A minibinder against a bacterial nuclease domain

The surface covered by the starting binder was mostly helical, with nonpolar side chains lying among charged ones and a strand and loop at one edge. It belonged to a Phage-Barnase-EndoU-ColicinE5/D-RelE like nuclease 3 domain-containing protein.

Target sequence: MGSRKFLQKRNLLEESKSKIKDYDAIIGRTRKDYELLRKIGIPCKAFIDGNQIQTIQVTKQCWNHIFKHPIKRQSRIEKLERALCLNMAIKLLERTTTYQEVSRERDKGGNQHLFFGIIGYIRGNRIKVVIRKQEKNTDAKFILFSFYQTSQAPIRKDEEKKLL

Starting binder, 79 residues: NDDDDFDEEDGQKVKKLIKKFLGEEYESYMEKKVEEARENGLSSVDVDLDELASINDDPEIDLEMVAEIIKLYGRIMLN

Computed backbone of the complex, before any changes:
Amino acid sequence: MGSRKFLQKRNLLEESKSKIKDYDAIIGRTRKDYELLRKIGIPCKAFIDGNQIQTIQVTKQCWNHIFKHPIKRQSRIEKLERALCLNMAIKLLERTTTYQEVSRERDKGGNQHLFFGIIGYIRGNRIKVVIRKQEKNTDAKFILFSFYQTSQAPIRKDEEKKLL
Amino acid sequence: NDDDDFDEEDGQKVKKLIKKFLGEEYESYMEKKVEEARENGLSSVDVDLDELASINDDPEIDLEMVAEIIKLYGRIMLN
Repeated sequence: MGSRKFLQKRNLLEESKSKIKDYDAIIGRTRKDYELLRKIGIPCKAFIDGNQIQTIQVTKQCWNHIFKHPIKRQSRIEKLERALCLNMAIKLLERTTTYQEVSRERDKGGNQHLFFGIIGYIRGNRIKVVIRKQEKNTDAKFILFSFYQTSQAPIRKDEEKKLL
Repeated sequence: NDDDDFDEEDGQKVKKLIKKFLGEEYESYMEKKVEEARENGLSSVDVDLDELASINDDPEIDLEMVAEIIKLYGRIMLN
């Protein structure tokens, strides 16, 4: 038989574990949906960089970048928001015909990659999806790199040219 | 550990996410269920998927995910 303080402390710990369990269930469900996309890809009708896209390839690295080993630390609430964005990101890719941003980056092996930012509104939310293609590799597919909700004001056209 | 805990501020953030991504109808349902649980002295909410399905016909909404988010919110706000 514990004291009143001991019983209160134990109840608080049990409540915290229950909240984490609920959170883990949400992320786990999102993981299952994501694994299906890794098998089938995401349809896309966009014409980008001289290529008619048919399917965006979905990889484990994108999942890990967002949920397991993010470059920047993210709270559980931020990860929950990212999880809610998955279906909207899929819908945006299925609907889009173009991109709004492009940048070029070199990987560790010296290969150049083009990163295209696709921005649109889904259910009133401004969603950004980043897809990547290895430059000068005609067999390379477009790969899902990141997705998130953004509330930043639209970039002015002169600033947008810098991103292209 | 204590860094992994959810507090009332986190609950308010979940509420904003529900409203923003799912809409006011789901937010209102969620608040109703929490108030009912509070009036009955409960520390969690039960979510009825048939009730959720009756709120909105949008087939793109994952009702099981919505239910899990509402359960999380309930545990945060009732404890």

All structures and binding effects described here were predicted by computation, and none was measured in a laboratory. Each mutant carried two mutations in the binder and was compared with the incumbent, the best design up to that point.

1. Predicted affinity following Asp3 to Glu and Leu17 to Arg turned out far lower. In the binder's first helix, Arg17 lay against target Glu81 as leucine had and added a salt bridge, while loop residue 3 remained peripheral. The contacts did not explain the loss, although the cost of shielding a charge from water may have contributed.

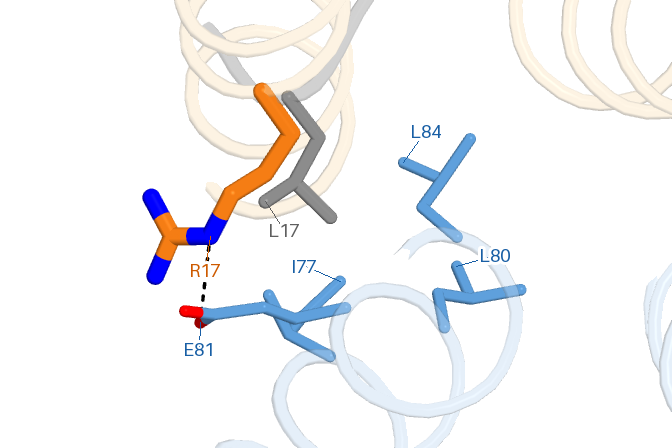
Leu17 to Arg beside target Ile77, Leu80, Glu81 and Leu84, with the old side chain gray, the new one orange and target residues blue. Dashes in these pictures mark polar contacts in a single prediction; only those that persist from model to model count as bonds in the text.

2. Under Asp5 to Leu and Ile69 to Lys, computed affinity moved sharply downward. The binder adopted a different pose, with Leu5 against target Asp107 in place of the hydrogen bond to target Ser16. In the fourth helix, Ile69 had rested on target Ile26 and Leu84, a nonpolar site presumably unsuited to lysine, which found no steady partner.

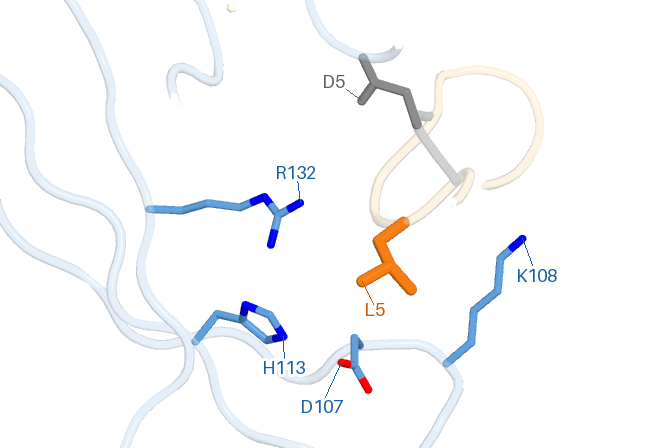
Asp5 to Leu near target Asp107, Lys108, His113 and Arg132, with the old binder laid onto the new pose.

3. Pro59 to Ser and Arg75 to Ser left the binder's modelled hold about as it was, so the incumbent stayed. Loop position 59 had no steady target contact with either residue. In the fourth helix, Ser75 replaced a salt bridge to target Asp22 with a hydrogen bond, suggesting that the charge was dispensable.

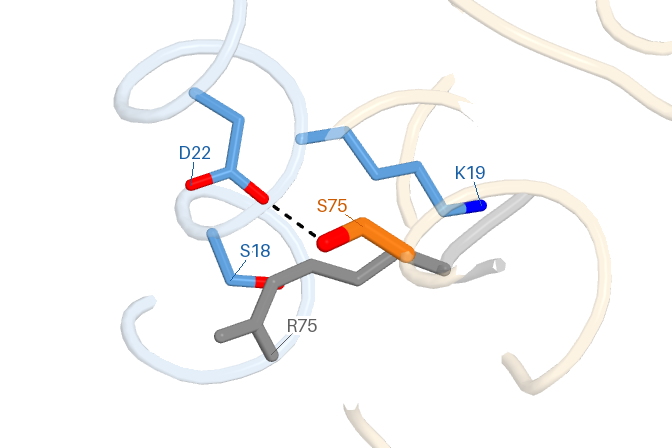
Arg75 to Ser beside target Ser18, Lys19 and Asp22.

4. Predicted affinity after Glu68 to Trp and Leu72 to Phe was improved, and this mutant became the incumbent. Glu68 had placed a negative charge near target Asp22; tryptophan removed it and spread from target Ile26 onto Leu12, Ser16, Asp22 and Ala25. Phe72 kept leucine's contacts and also reached target Tyr23, Ile77 and Leu80. Both relief of repulsion and fuller nonpolar packing could have helped.

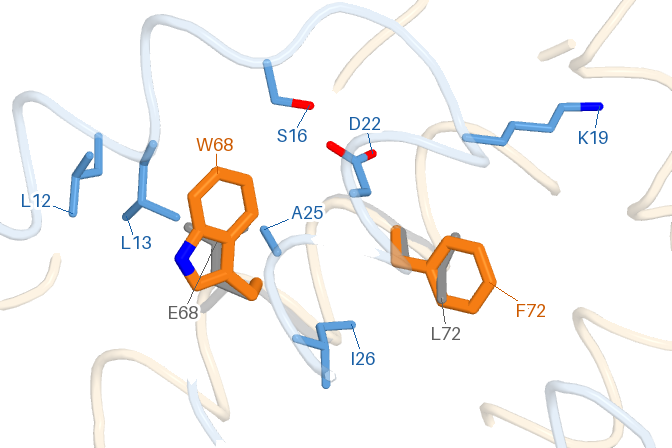
Glu68 to Trp and Leu72 to Phe near target Leu12, Lys19, Asp22, Ala25 and Ile26, with the old binder laid onto the new pose.

5. The mutant with Leu17 to Asn and Arg75 to Tyr was predicted to associate far less readily than the incumbent. Leu17 had lain against target Leu80 and Glu81, and Arg75 had paired with target Asp22. The new complex could not be modelled reliably, so its contacts offered no explanation.

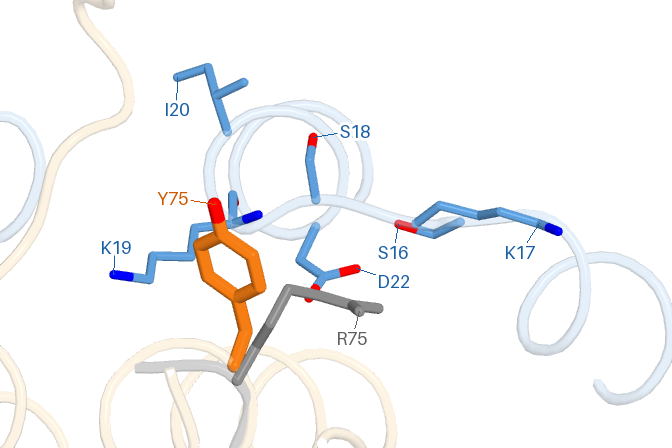
Arg75 to Tyr near target Ser18, Lys19 and Asp22, with the mutant laid onto the earlier pose.

6. Bearing Phe72 to Ile and Arg75 to Ile, the binder was expected to bind less strongly. Ile72 kept only target Asp22 and Tyr23, giving up Lys19, Ile26, Ile77 and Leu80, which suggested that it was too short to fill the site. Ile75 also lost all polar bonding to target Asp22, so the cost could have been shared.

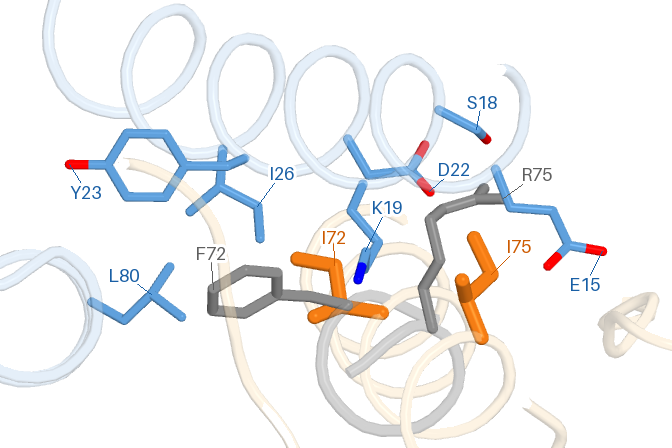
Phe72 to Ile and Arg75 to Ile near target Lys19, Asp22, Tyr23, Ile26 and Leu80.

7. Computed affinity following Leu17 to His and Lys71 to Gln turned out lower. Gln71, in the fourth helix, gained a hydrogen bond to target Asp22, which lysine had only grazed. His17 retained target Glu81 but lost Leu80, a nonpolar contact that plausibly mattered more than the new bond.

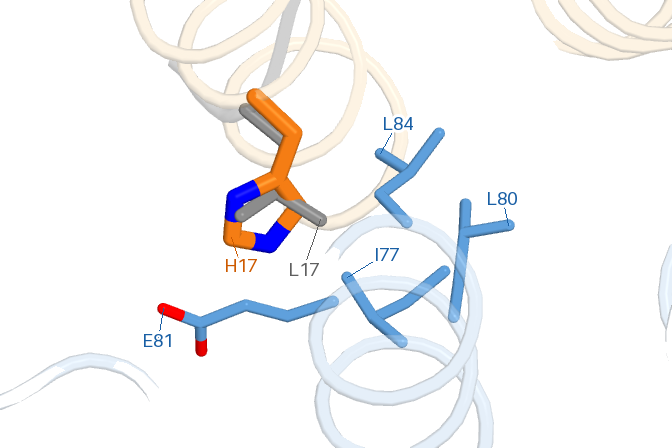
Leu17 to His beside target Ile77, Leu80, Glu81 and Leu84.

8. Under Glu60 to Gln and Lys71 to Leu, predicted affinity hardly moved, and neither was kept. Loop residue Gln60 still lay against target Lys91 without the salt bridge, and Leu71 only brushed target Asp22. Neither original charge appeared essential.

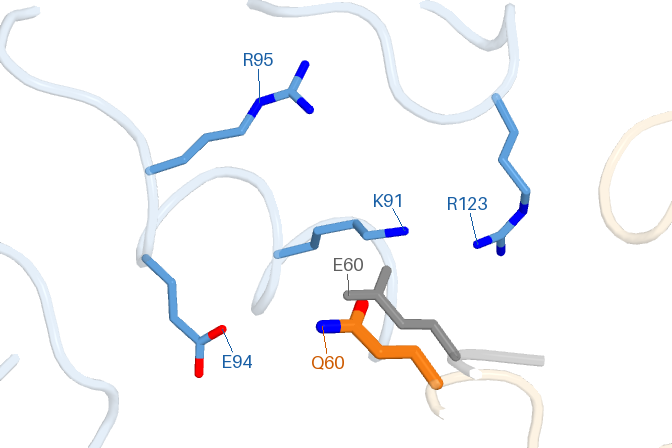
Glu60 to Gln near target Lys91, Glu94, Arg95 and Arg123.

9. Lys20 to Gln and Trp68 to Leu left the modelled hold tighter, giving a new incumbent. Gln20, in the first helix, kept a backbone hydrogen bond with target Asn125 but gave up lysine's bonds to target Glu81 and Gln149. Leu68 covered less than tryptophan, settling on target Ala25, Ile26 and Arg29, while binder Asp4 regained a salt bridge to target Arg76. A compact nonpolar side chain may have fitted better at 68, but neither mutation was tested alone.

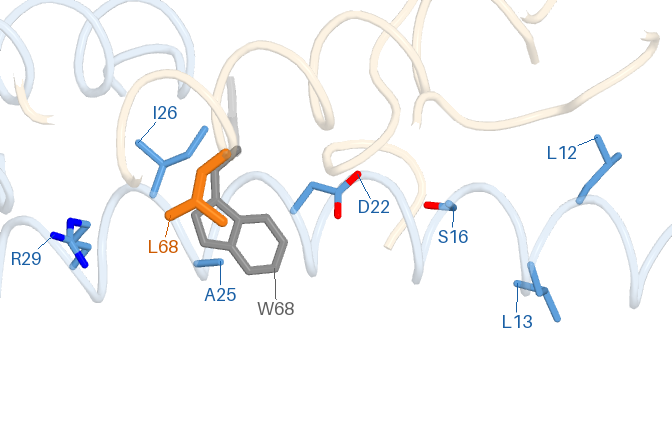
Trp68 to Leu near target Leu12, Ser16, Asp22, Ala25, Ile26 and Arg29.

10. Predicted affinity after Leu42 to Glu and Ile69 to Val was essentially unchanged, and the incumbent stood. Loop position 42 made no steady target contact before or after. Val69 held target Ile26 but lost Leu84, which binder Met65 took up, perhaps compensating for the shorter side chain.

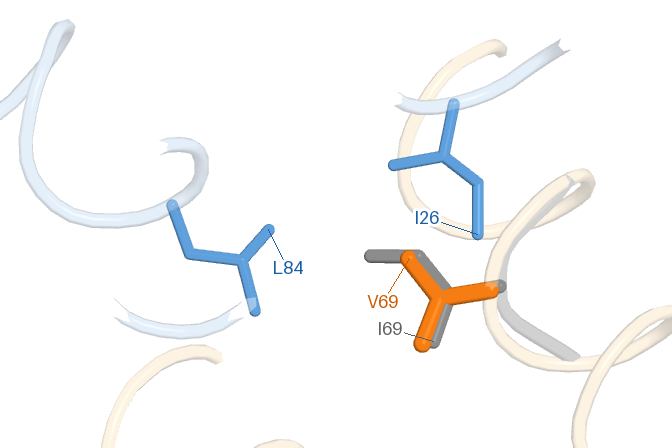
Ile69 to Val beside target Ile26 and Leu84.

11. With Leu17 to Lys and Met65 to Trp, the binder was predicted to associate less readily. Lys17 lost target Leu80, although it reached target Leu84 and hydrogen-bonded to Gln149. Trp65, in the fourth helix, gained target Leu84 and a hydrogen bond to Thr30 but left Ile26. The added polar bonds apparently did not repay the disturbed packing.

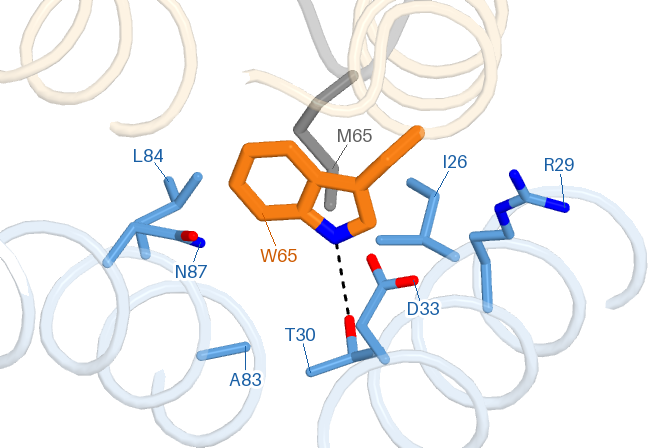
Met65 to Trp near target Ile26, Arg29, Thr30 and Leu84.

12. Bearing Val14 to Ser and Asn79 to Gln, the binder was expected to bind far less strongly. Val14 had only grazed target Ile77 and Leu80, and serine made no steady contact. The terminal Gln79 left target Glu15 to hydrogen-bond with Lys19. These small changes hardly explained so large a loss; valine may have supported the binder's own fold.

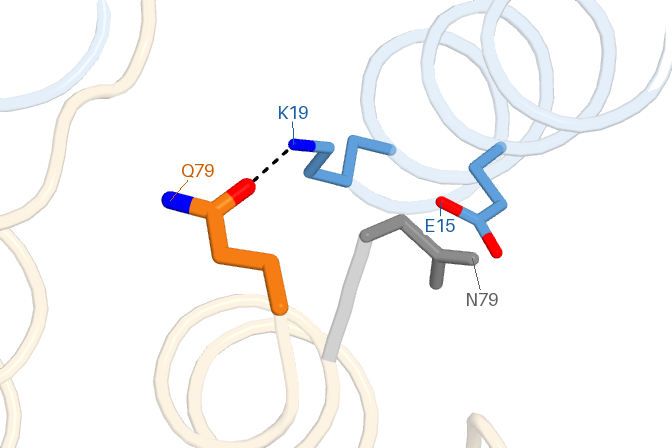
Asn79 to Gln beside target Glu15 and Lys19.

13. Computed affinity following Lys13 to Arg and Arg75 to His turned out about the same, and neither was carried forward. Arg13, in the first helix, rested on target Ile77 as lysine had. His75, like serine earlier, hydrogen-bonded to target Asp22, again suggesting that a salt bridge was unnecessary there.

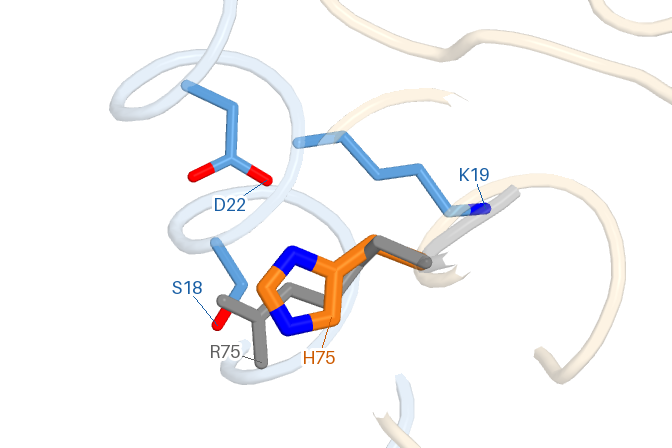
Arg75 to His beside target Ser18, Lys19 and Asp22.

14. Under Asp3 to Glu and Leu68 to Glu, predicted affinity moved downward. Glu3 gained a backbone hydrogen bond with target Arg76. Glu68 lost leucine's packing and restored the negative charge near target Asp22, while binder Met65 and Phe72 lost target Ile26 and Leu80, respectively. Repulsion and poorer packing were the likely causes.

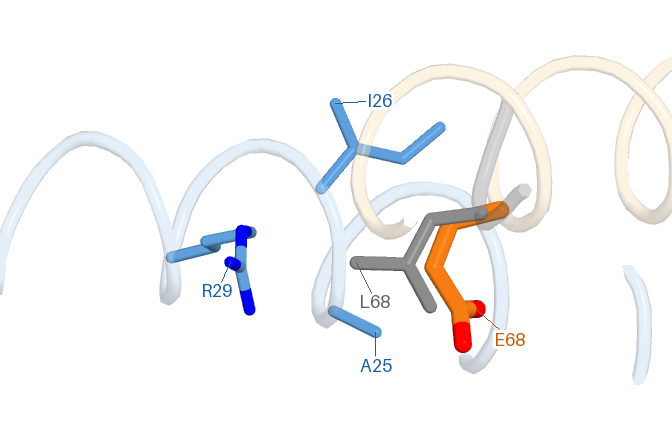
Leu68 to Glu beside target Ala25, Ile26 and Arg29.

15. Asp5 to Ser and Phe21 to Tyr left the modelled hold much as it was, and the incumbent remained. Ser5 lost the hydrogen bond to target Ser16. In the first helix, Tyr21 preserved the ring's packing against target Glu81, Leu84, Cys85, Met88, Asn125 and Gln149, adding a hydrogen bond to Glu81 but losing a backbone bond with Arg123. Either ring seemed to serve.

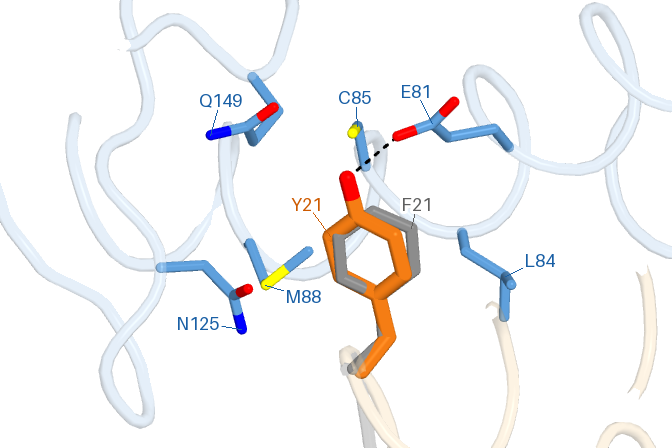
Phe21 to Tyr among target Glu81, Leu84, Cys85, Met88, Asn125 and Gln149.

16. Predicted affinity after Glu64 to Met and Phe72 to Asn was greatly reduced. Met64, in the fourth helix, still touched target Arg29 but could not form the salt bridge. Asn72 hydrogen-bonded to the backbone of target Lys19 and abandoned Tyr23, Ile26, Ile77 and Leu80. As with isoleucine, a poorly filled site probably contributed.

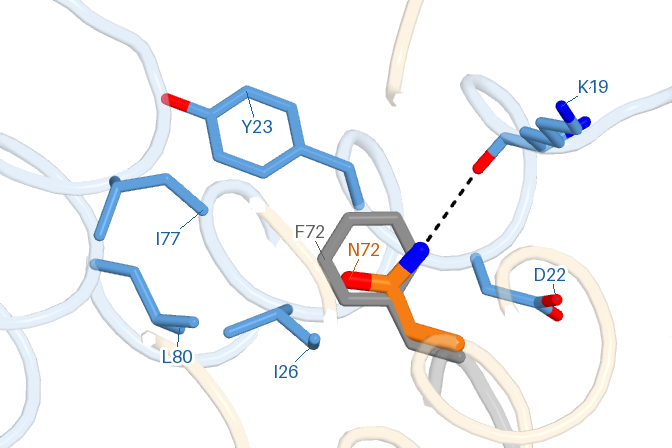
Phe72 to Asn near target Lys19, Asp22, Tyr23, Ile26, Ile77 and Leu80.

17. The mutant with Phe6 to His and Glu64 to Gln was predicted to associate far less readily. From the N-terminal loop, Phe6 had packed among target Lys19, Ile20, Tyr23, Arg76 and Ile77; the more polar histidine made no steady contact. Gln64 reduced the salt bridge with target Arg29 to a hydrogen bond. Loss of the aromatic anchor seemed the larger change, although the two effects were not separated.

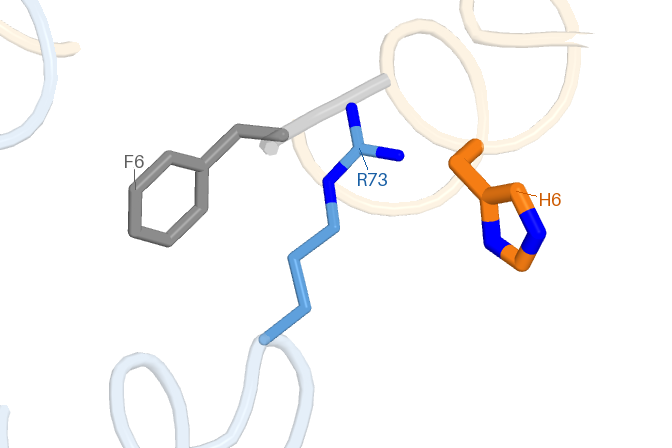
Phe6 to His near target Arg73, with the old binder laid onto the new pose.

The best design overall was mutant 9, which carried Lys20 to Gln, Glu68 to Leu and Leu72 to Phe. It was predicted to bind better than the starting design, with a confidently modelled interface.

Final binder: NDDDDFDEEDGQKVKKLIKQFLGEEYESYMEKKVEEARENGLSSVDVDLDELASINDDPEIDLEMVALIIKFYGRIMLN

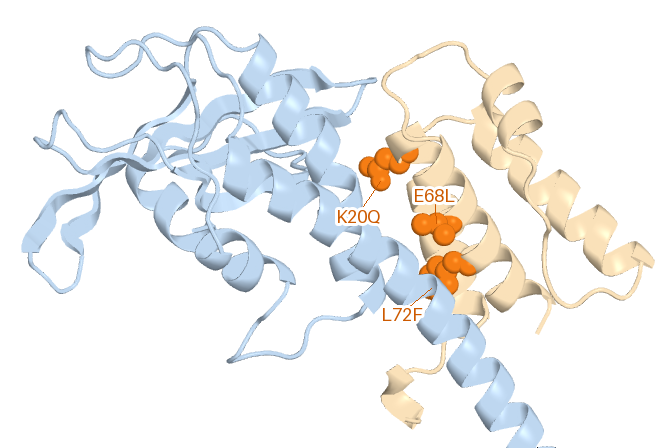
The final complex, with the target pale blue, the binder pale orange and side chains that differ from the start as orange spheres.

The predictions favored aromatic anchors at three binder positions: Phe6 against target Ile20, Tyr23 and Ile77; Phe or Tyr at 21 against target Leu84, Cys85 and Met88; and Phe72 against target Tyr23, Ile26, Ile77 and Leu80. Around these they favored moderately sized nonpolar side chains, with Leu17 on target Leu80, and Met65, Leu68 and Ile or Val at 69 around target Ile26. At the rim, a small or positively charged polar residue at binder position 75 sufficed for target Asp22. Binder Glu64, paired with target Arg29, seemed worth keeping, as did Val14, although the evidence always came from paired mutations. The changes to avoid were an acid at 68, polar or charged residues at 6, 17 and 69, and a smaller side chain at 72. New hydrogen bonds and salt bridges generally did not make up for lost nonpolar packing.